Student: The target is the 16S rRNA (guanine(966)-N(2))-methyltransferase RsmD from Bacteroidota.

Target sequence: MRVIGGQLRGRRFTPPKSFSGRPTTDFARESLFNILHHQMDMEGLKVLDLFGGTGSVTYEFASRGAASVLSVEKDRKASRFIKQTISDFQIEDIADVIAADVFGLMGNNIGSYDIIFADPPFEHPQIANLPNLLLQQSWLAPGGMIIVEHPPQLDFSKVPHFDRTRKYGQVCFSFFKP

Starting minibinder: MSFFDLIIDEDYTAEEYEENIDSMGGYIADYLYFSGIINEEEYEKFQEAADKFAKKNRDKIIKWIKKKLQ

Co-folded model of the target and the binder:
């Protein structure tokens, strides 16, 4: 896998083979960041990356000028990989990871973020409710945005503050602007 | 990174190539939309047509990609 844009463009990272899931395409990541570039200045933003996985989105935000990126990943093998990759990329001043259950953090103050990105497992029983749950948290800064990565079969157009959905193969991003 | 660099990488799996090809319609539609060439309704029509074309021609596109890697 590789970082697509920004200061780390072309840097590669190799998740352990035990990581399972759908292929995350370089197209989908580039498309997401093209949308964000047109909607906001990413320089200096605080980012919350929920369900961090391989950390690909965390590295991309850090590469593109975010002031801070916090990755949340329940799986200890995945969170250790993210921590090691942050060290290898020398972005410890920008990015960090915590080993935690995203749903276990709900109801707590974990900061205020300009962007909340969430990529839950597509089979997660709470994925359909996730946008509503995130909108109830104190985690979004004024003028901030929530982005949820989801399968095309889910339709969030009736969720409060829904802005739009964009589809790239078997992956959608839905955007919420309270 | 260029459009060509996003489609073709020697480290991509077969599934990644298929997903990249299926993602091209949305990527191109975004470019046209942000450039002001198409509106939201035209975006949806363009992407639907582009995704159908990419799906129909996937095997030809993959063969071309694999030939370029040799």
């Amino acid at each position: 896998m590789r970082v697509i844009g920004g200061q780390l463009r072309g840097r590669r990272f190799t998740p352990p083979k035990s990581f399972s899931g759908r292929p995350t395409t370089d197209f989908a990541r580039e498309s997401l960041f093209n949308i964000l570039h047109h909607q906001m200045d990413m320089e200096g933003l605080k980012v919350l990356d929920l369900f961090g996985g391989t950390g690909s989105v965390t590295y991309e935000f850090a590469s593109r000028g975010a002031a801070s990126v916090l990755s949340v990943e329940k799986d200890r093998k995945a969170s250790r990989f993210i921590k090691q990759t942050i060290s290898d990329f020398q972005i410890e001043d920008i990015a960090d990871v915590i080993a935690a259950d995203v749903f276990g953090l709900m109801g707590n103050n974990i900061g205020s973020y300009d962007i909340i990105f969430a990529d839950p497992p597509f089979e997660h029983p709470q994925i359909a409710n996730l946008p509503n749950l995130l909108l109830q948290q104190s985690w979004l800064a004024p003028g901030g945005m929530i982005i949820v990565e989801h399968p095309p079969q889910l339709d969030f157009s009736k969720v409060p503050h829904f802005d739009r959905t964009r589809k790239y193969g078997q992956v959608c991003f839905s955007f919420f602007k309270p | 990174m260029s459009f060509f660099d996003l489609i073709i990488d020697e480290d991509y799996t077969a599934e990644e190539y298929e997903e990249n090809i299926d993602s091209m319609g949305g990527y191109i539609a975004d470019y046209l939309y942000f450039s002001g060439i198409i509106n939201e309704e035209e975006y949806e029509k363009f992407q639907e047509a582009a995704d159908k074309f990419a799906k129909k021609n996937r095997d030809k596109i993959i063969k071309w990609i694999k030939k370029k890697l040799q």

Every structure and outcome here reflects a computed picture of the interface, not a laboratory measurement.

The first variant swaps binder Asp9 to Glu and Tyr43 to Lys. Asp9 forms salt bridges with target Arg2 and Arg12, and Tyr43 rests against target Arg166. What happens?

Tutor: The calculation disfavors it, so the starting design remains our template, the best so far. Glu9 has no lasting contact, and Lys43 puts a positive charge beside target Arg166. Either could be costly.

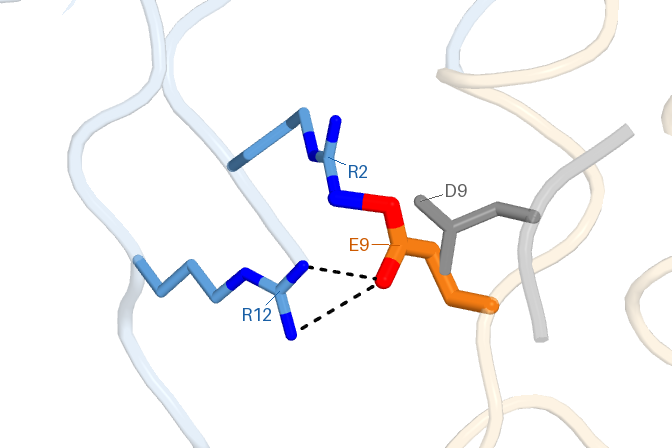
Binder Asp9 to Glu near target Arg2 and Arg12, with the old side chain gray, the new one orange and target residues blue. Here and below, any dashes link polar atoms that lie close in one sampled model; the text follows the consensus of the predictions, so the two can differ.

Student: What about binder Tyr27 to Phe, Tyr43 to Leu and Asp51 to Tyr? Tyr27 lies against target Phe27, Tyr43 meets target Arg166, and Asp51 grazes target Lys167.

Tutor: This variant is strongly disfavored. No reliable binding arrangement emerges, so contacts cannot tell us which swap is responsible.

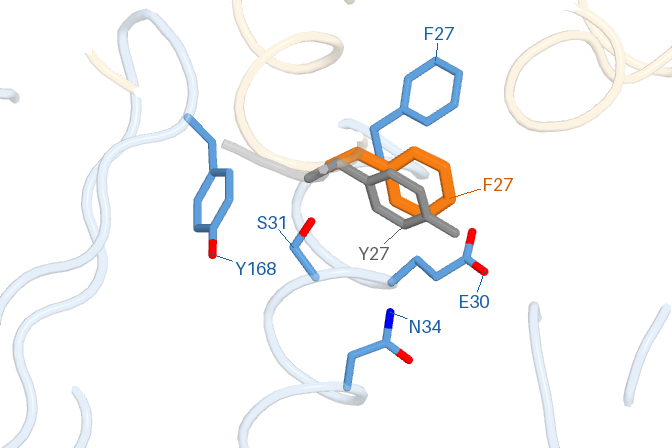
Binder Tyr27 to Phe, with target Phe27, Glu30 and Tyr168.

Student: And binder Met24 to Leu alone? The methionine leans on target Phe27.

Tutor: It is disfavored. Leu24 only brushes that ring, the binder shifts, and its Met1 loses contact with target Arg2, Ile4 and Arg9. Branched leucine may lack methionine's reach.

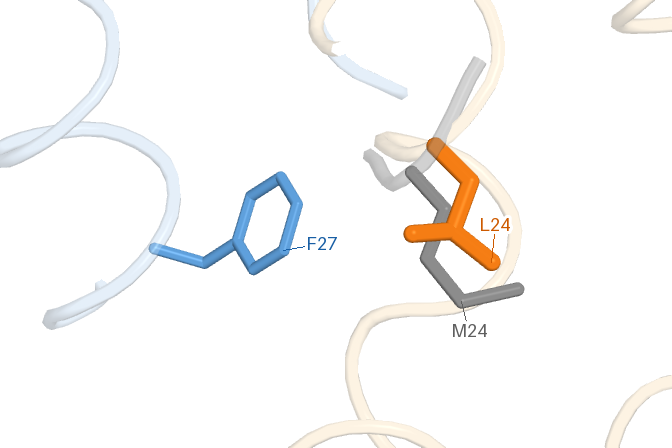
Binder Met24 to Leu beside target Phe27.

Student: Next come binder Ser23 to Met, Tyr27 to Lys and Tyr43 to His. In the second helix, Ser23 and Tyr27 touch target Phe27, and Ser23 also meets target Tyr168. Tyr43, in the third, contacts target Arg166.

Tutor: The calculation favors this one, and it becomes the template. In a shifted pose, all three positions keep those partners, while Met23 adds target Ala28 and Lys27 forms a salt bridge with target Glu30. Fuller nonpolar packing and a complementary charge plausibly help, though no swap can be credited separately.

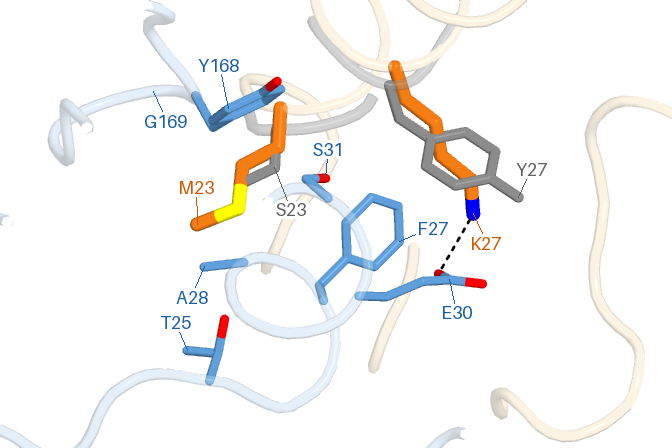
Binder Ser23 to Met and Tyr27 to Lys, with target Phe27, Ala28, Glu30 and Tyr168.

Student: How about binder Tyr12 to Met, Phe34 to Trp and Glu40 to Arg? The loop residue Tyr12 sits among target Arg2, Asp26, Phe27 and Glu30. Phe34 covers target Asn34, Ile35 and His38, and Glu40 pairs with target Arg164 and Arg166.

Tutor: That combination is heavily disfavored and yields no dependable pose. An arginine facing arginines suggests repulsion, but the ring changes could matter too.

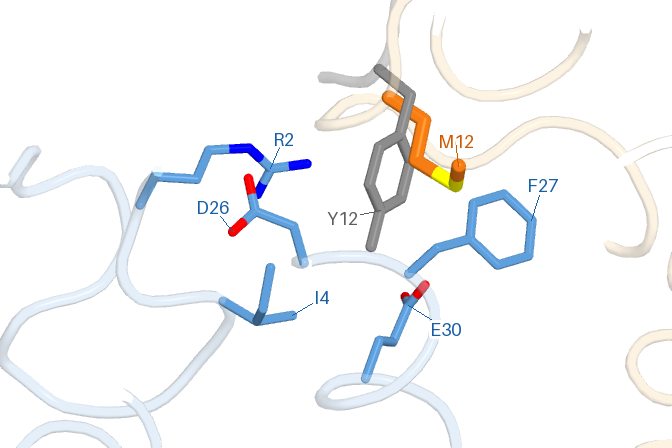
Binder Tyr12 to Met, overlaid on the template's pose, near target Arg2, Asp26, Phe27 and Glu30.

Student: Suppose the only swap is binder Glu40 to Asp, shortening the acid that bridges to target Arg164 and Arg166?

Tutor: The calculation disfavors it. The salt bridges survive, while binder Met24 loses touch with target Phe27. A shorter side chain might tug the binder out of position, but the contacts do not settle it.

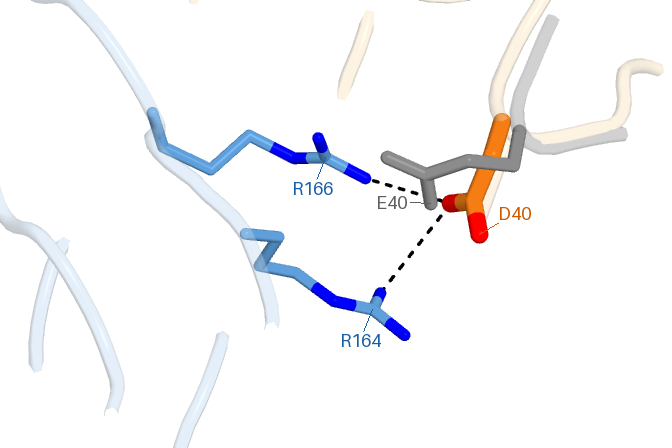
Binder Glu40 to Asp, with target Arg164 and Arg166.

Student: Then binder Asp30 to Glu and Gln47 to Pro? Asp30 forms a salt bridge with target Arg166 and a hydrogen bond with target Tyr168. Gln47 hydrogen-bonds to the backbone of target Lys167.

Tutor: Together they are strongly disfavored, and the binder cannot be placed with confidence. The longer acid may fit poorly, or proline may disturb the third helix while removing a hydrogen bond.

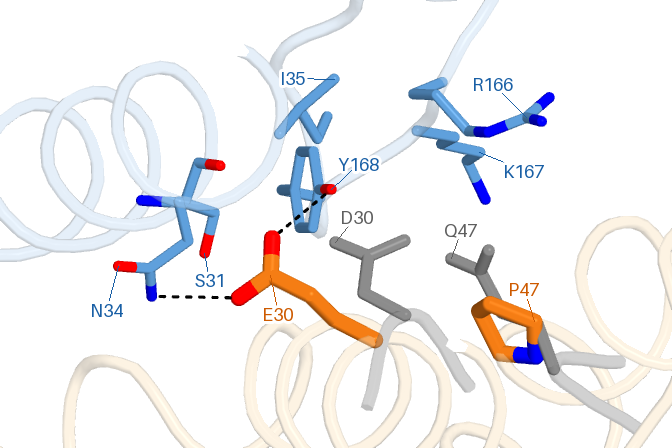
Binder Asp30 to Glu and Gln47 to Pro, with target Arg166, Lys167 and Tyr168.

Student: What of binder Met23 to Ala and Lys27 to Phe? Met23 nestles against target Phe27, Ala28 and Tyr168, while Lys27 contacts target Phe27 and pairs with target Glu30.

Tutor: This pair is disfavored. Ala23 no longer reaches target Ala28, and the new phenylalanine touches target Glu30 without a salt bridge. Both losses fit the idea that packing and charge pairing help here.

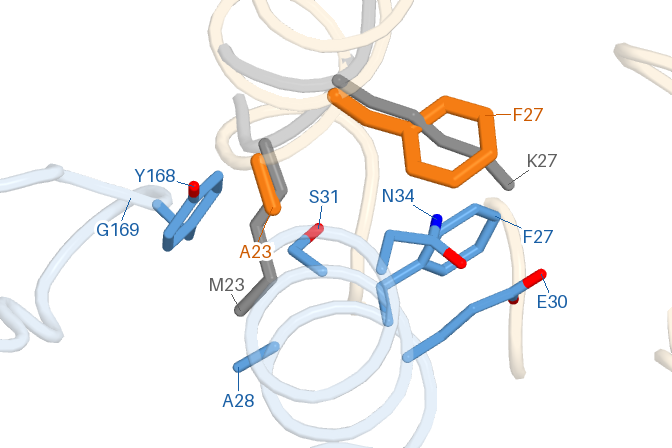
Binder Met23 to Ala and Lys27 to Phe, with target Phe27, Ala28, Glu30 and Tyr168.

Student: Binder Tyr31, in the second helix, makes no persistent target contact. How does Tyr31 to Lys fare?

Tutor: It is favored by the calculation and joins the template. Lys31 has no regular partner either. Elsewhere, binder Glu10 gains a salt bridge with target Arg9 but nears the like-charged target Glu30, and binder Tyr12 loses its packing against target Asp26. These mixed changes leave the gain unexplained.

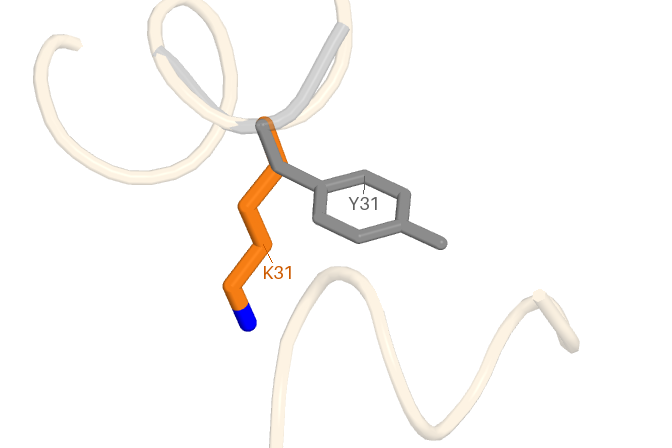
Binder Tyr31 to Lys, with no target residue close enough to draw.

Student: Now binder Ile21 to Phe and Phe34 to Asp. Ile21 has no stable target partner, while Phe34 lies across target Asn34, Ile35 and His38.

Tutor: The variant is disfavored by a wide margin. Phe21 also finds no partner, and Asp34 retains only target His38. A small, charged side chain probably suits the surface around target Ile35 poorly, although Phe21 could also upset the binder's own packing.

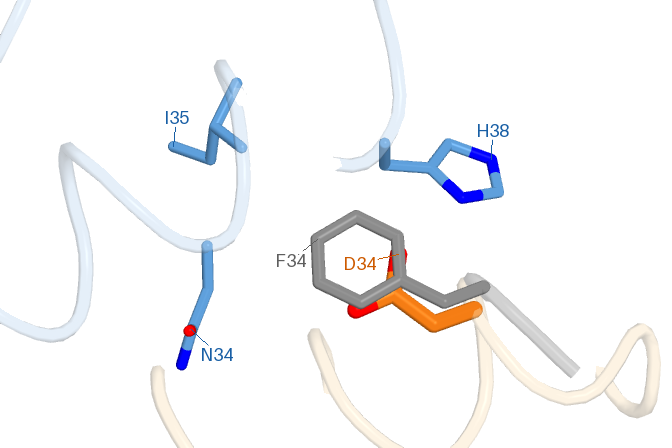
Binder Phe34 to Asp, with target Asn34, Ile35 and His38.

Student: And binder Asn20 to Met with His43 to Leu? They touch target Phe27 and Arg166, respectively.

Tutor: The calculation strongly disfavors them. Both replacements keep those partners, while contacts rearrange elsewhere and binder Glu10 loses its bridge to target Arg9. Nothing local clearly explains so large a drop.

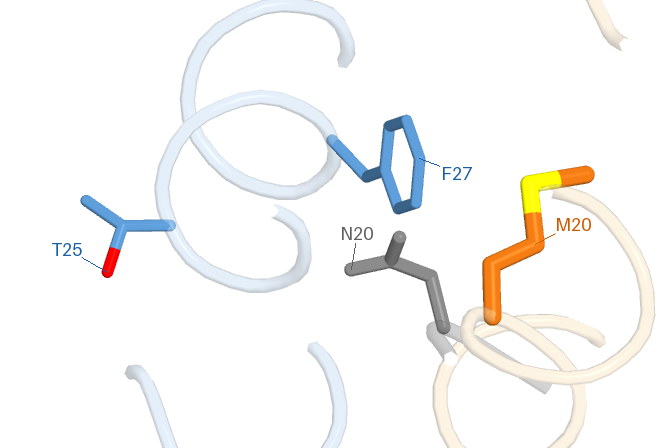
Binder Asn20 to Met, with target Thr25 and Phe27.

Student: What does binder Asp30 to Asn do by itself? The aspartate engages target Arg166 and Tyr168.

Tutor: It is sharply disfavored, leaving the pose uncertain. Asparagine is nearly the same size but neutral, which suggests that the negative charge beside target Arg166 matters.

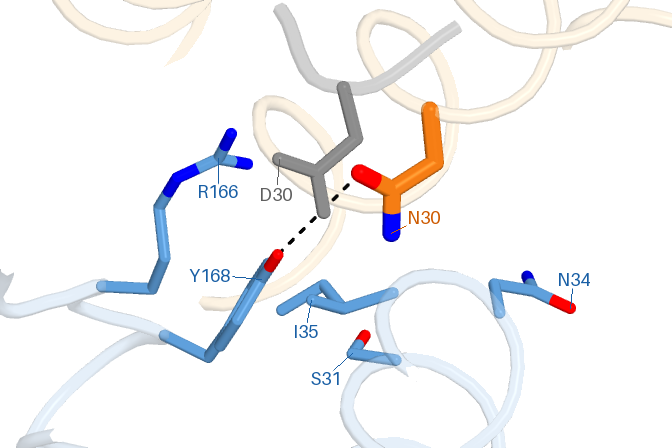
Binder Asp30 to Asn, with target Ser31, Arg166 and Tyr168.

Student: Consider binder Tyr12 to Leu and Glu40 to Trp. Tyr12 touches target Arg2 and Phe27 and hydrogen-bonds to target Glu30. Glu40 bridges to target Arg164 and Arg166.

Tutor: This is strongly disfavored, with no trustworthy placement. Losing the flat ring, replacing the acid with a bulky neutral group, or both could account for it.

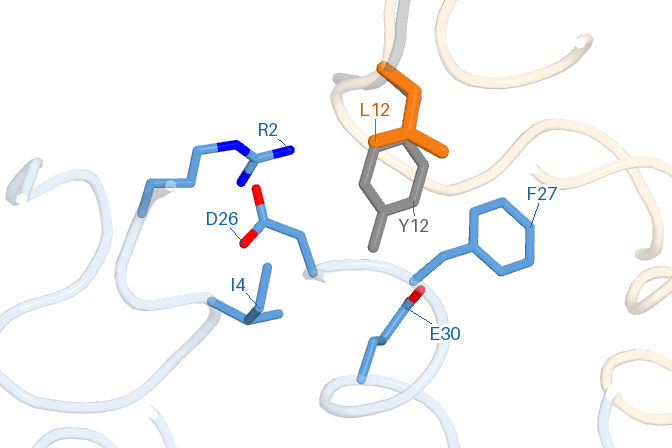
Binder Tyr12 to Leu, overlaid on the template's pose, near target Arg2, Phe27 and Glu30.

Student: How about binder Glu10 to Asp and Glu40 to Pro? Glu10, in the loop, pairs with target Arg9 and lies against target Glu30. Glu40 still faces target Arg164 and Arg166.

Tutor: The calculation disfavors the pair. Asp10 keeps its salt bridge, but Pro40 has no sustained contact, and binder Tyr33 loses its hydrogen bond to target Arg164. Binder Glu44 and Gln47 now engage target Arg166, perhaps cushioning the loss.

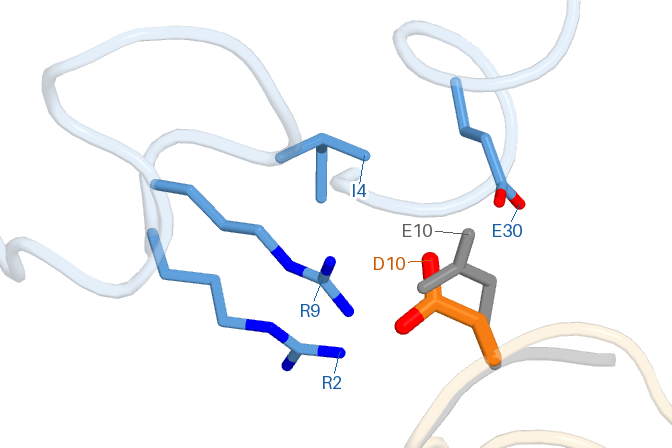
Binder Glu10 to Asp, with target Arg9 and Glu30.

Student: And binder Asp30 to Ile, replacing the partner of target Arg166 and Tyr168?

Tutor: It is heavily disfavored, and no convincing complex emerges. Isoleucine's side chain can supply neither the salt bridge nor the hydrogen bond. Alongside the asparagine result, this points to charge. Length may count too, but the glutamate variant also carries a proline.

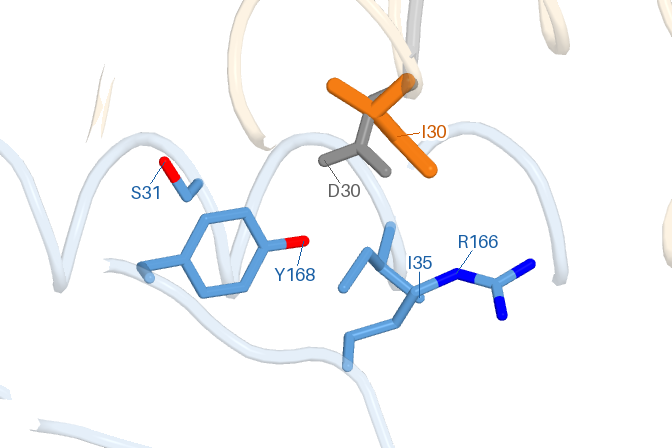
Binder Asp30 to Ile, overlaid on the template's pose, near target Arg166 and Tyr168.

Student: What about binder Tyr12 to Phe and Met24 to Leu? Tyr12 contacts target Arg2, Phe27 and Glu30, hydrogen-bonding to the glutamate, and Met24 touches target Phe27.

Tutor: The calculation favors this variant, making it the template. Phe12 gives up the hydrogen bond but extends its packing to target Ile4 and Asp26. Leu24 has no consistent contact, and binder Lys27 gains a hydrogen bond to target Ser31. Since Leu24 alone is disfavored on the starting design, the more nonpolar ring is a plausible contributor, but no variant isolates it.

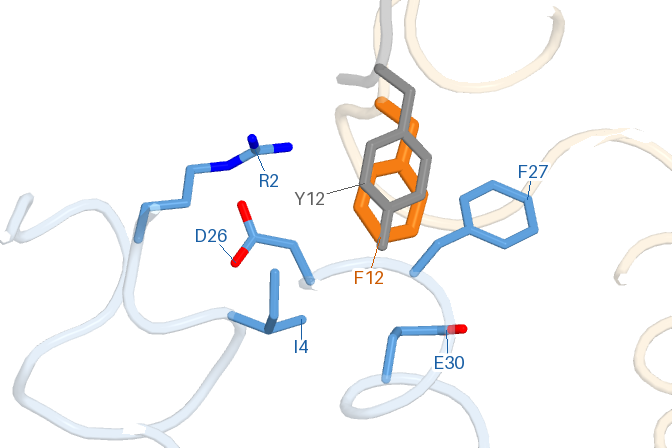
Binder Tyr12 to Phe, with target Arg2, Ile4, Asp26, Phe27 and Glu30.

Student: Which design comes out best overall?

Tutor: That last template, carrying Phe12, Met23, Leu24, Lys27, Lys31 and His43. It is strongly favored over the start, and its interface is predicted with confidence.

Final sequence: MSFFDLIIDEDFTAEEYEENIDMLGGKIADKLYFSGIINEEEHEKFQEAADKFAKKNRDKIIKWIKKKLQ

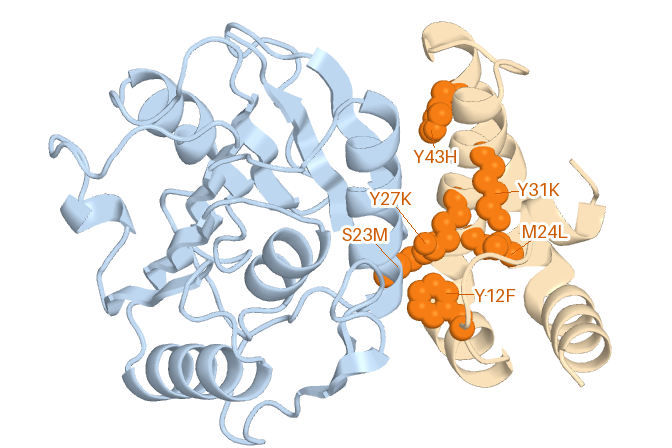
The whole final complex, with the target pale blue, the binder pale orange and side chains that differ from the start as orange spheres.

Student: So what does this target want from a binder?

Tutor: The predictions favor nonpolar packing around target Phe27, surrounded by complementary charges. On the binder, that means an aromatic ring at position 12, a long nonpolar side chain such as methionine at 23, and lysine at 27, whose hydrocarbon stem can lie against the target's ring while its tip reaches target Glu30. Binder Phe34 covers the helical surface around target Ile35 and His38.

Facing the target's strand residues, the predictions favor acids: binder Asp30 for target Arg166 and Tyr168, and binder Glu40 for target Arg164 and Arg166. Single swaps support both, Asp30 most strongly. Binder Tyr33, His43 and Gln47 add hydrogen bonds along the same stretch.

The clearest things to avoid are neutralizing binder Asp30 and shortening binder Glu40. Combined swaps also argue, less firmly, against positive charges facing target Arg166, prolines in the third helix, and giving up the binder's rings at positions 12 and 34.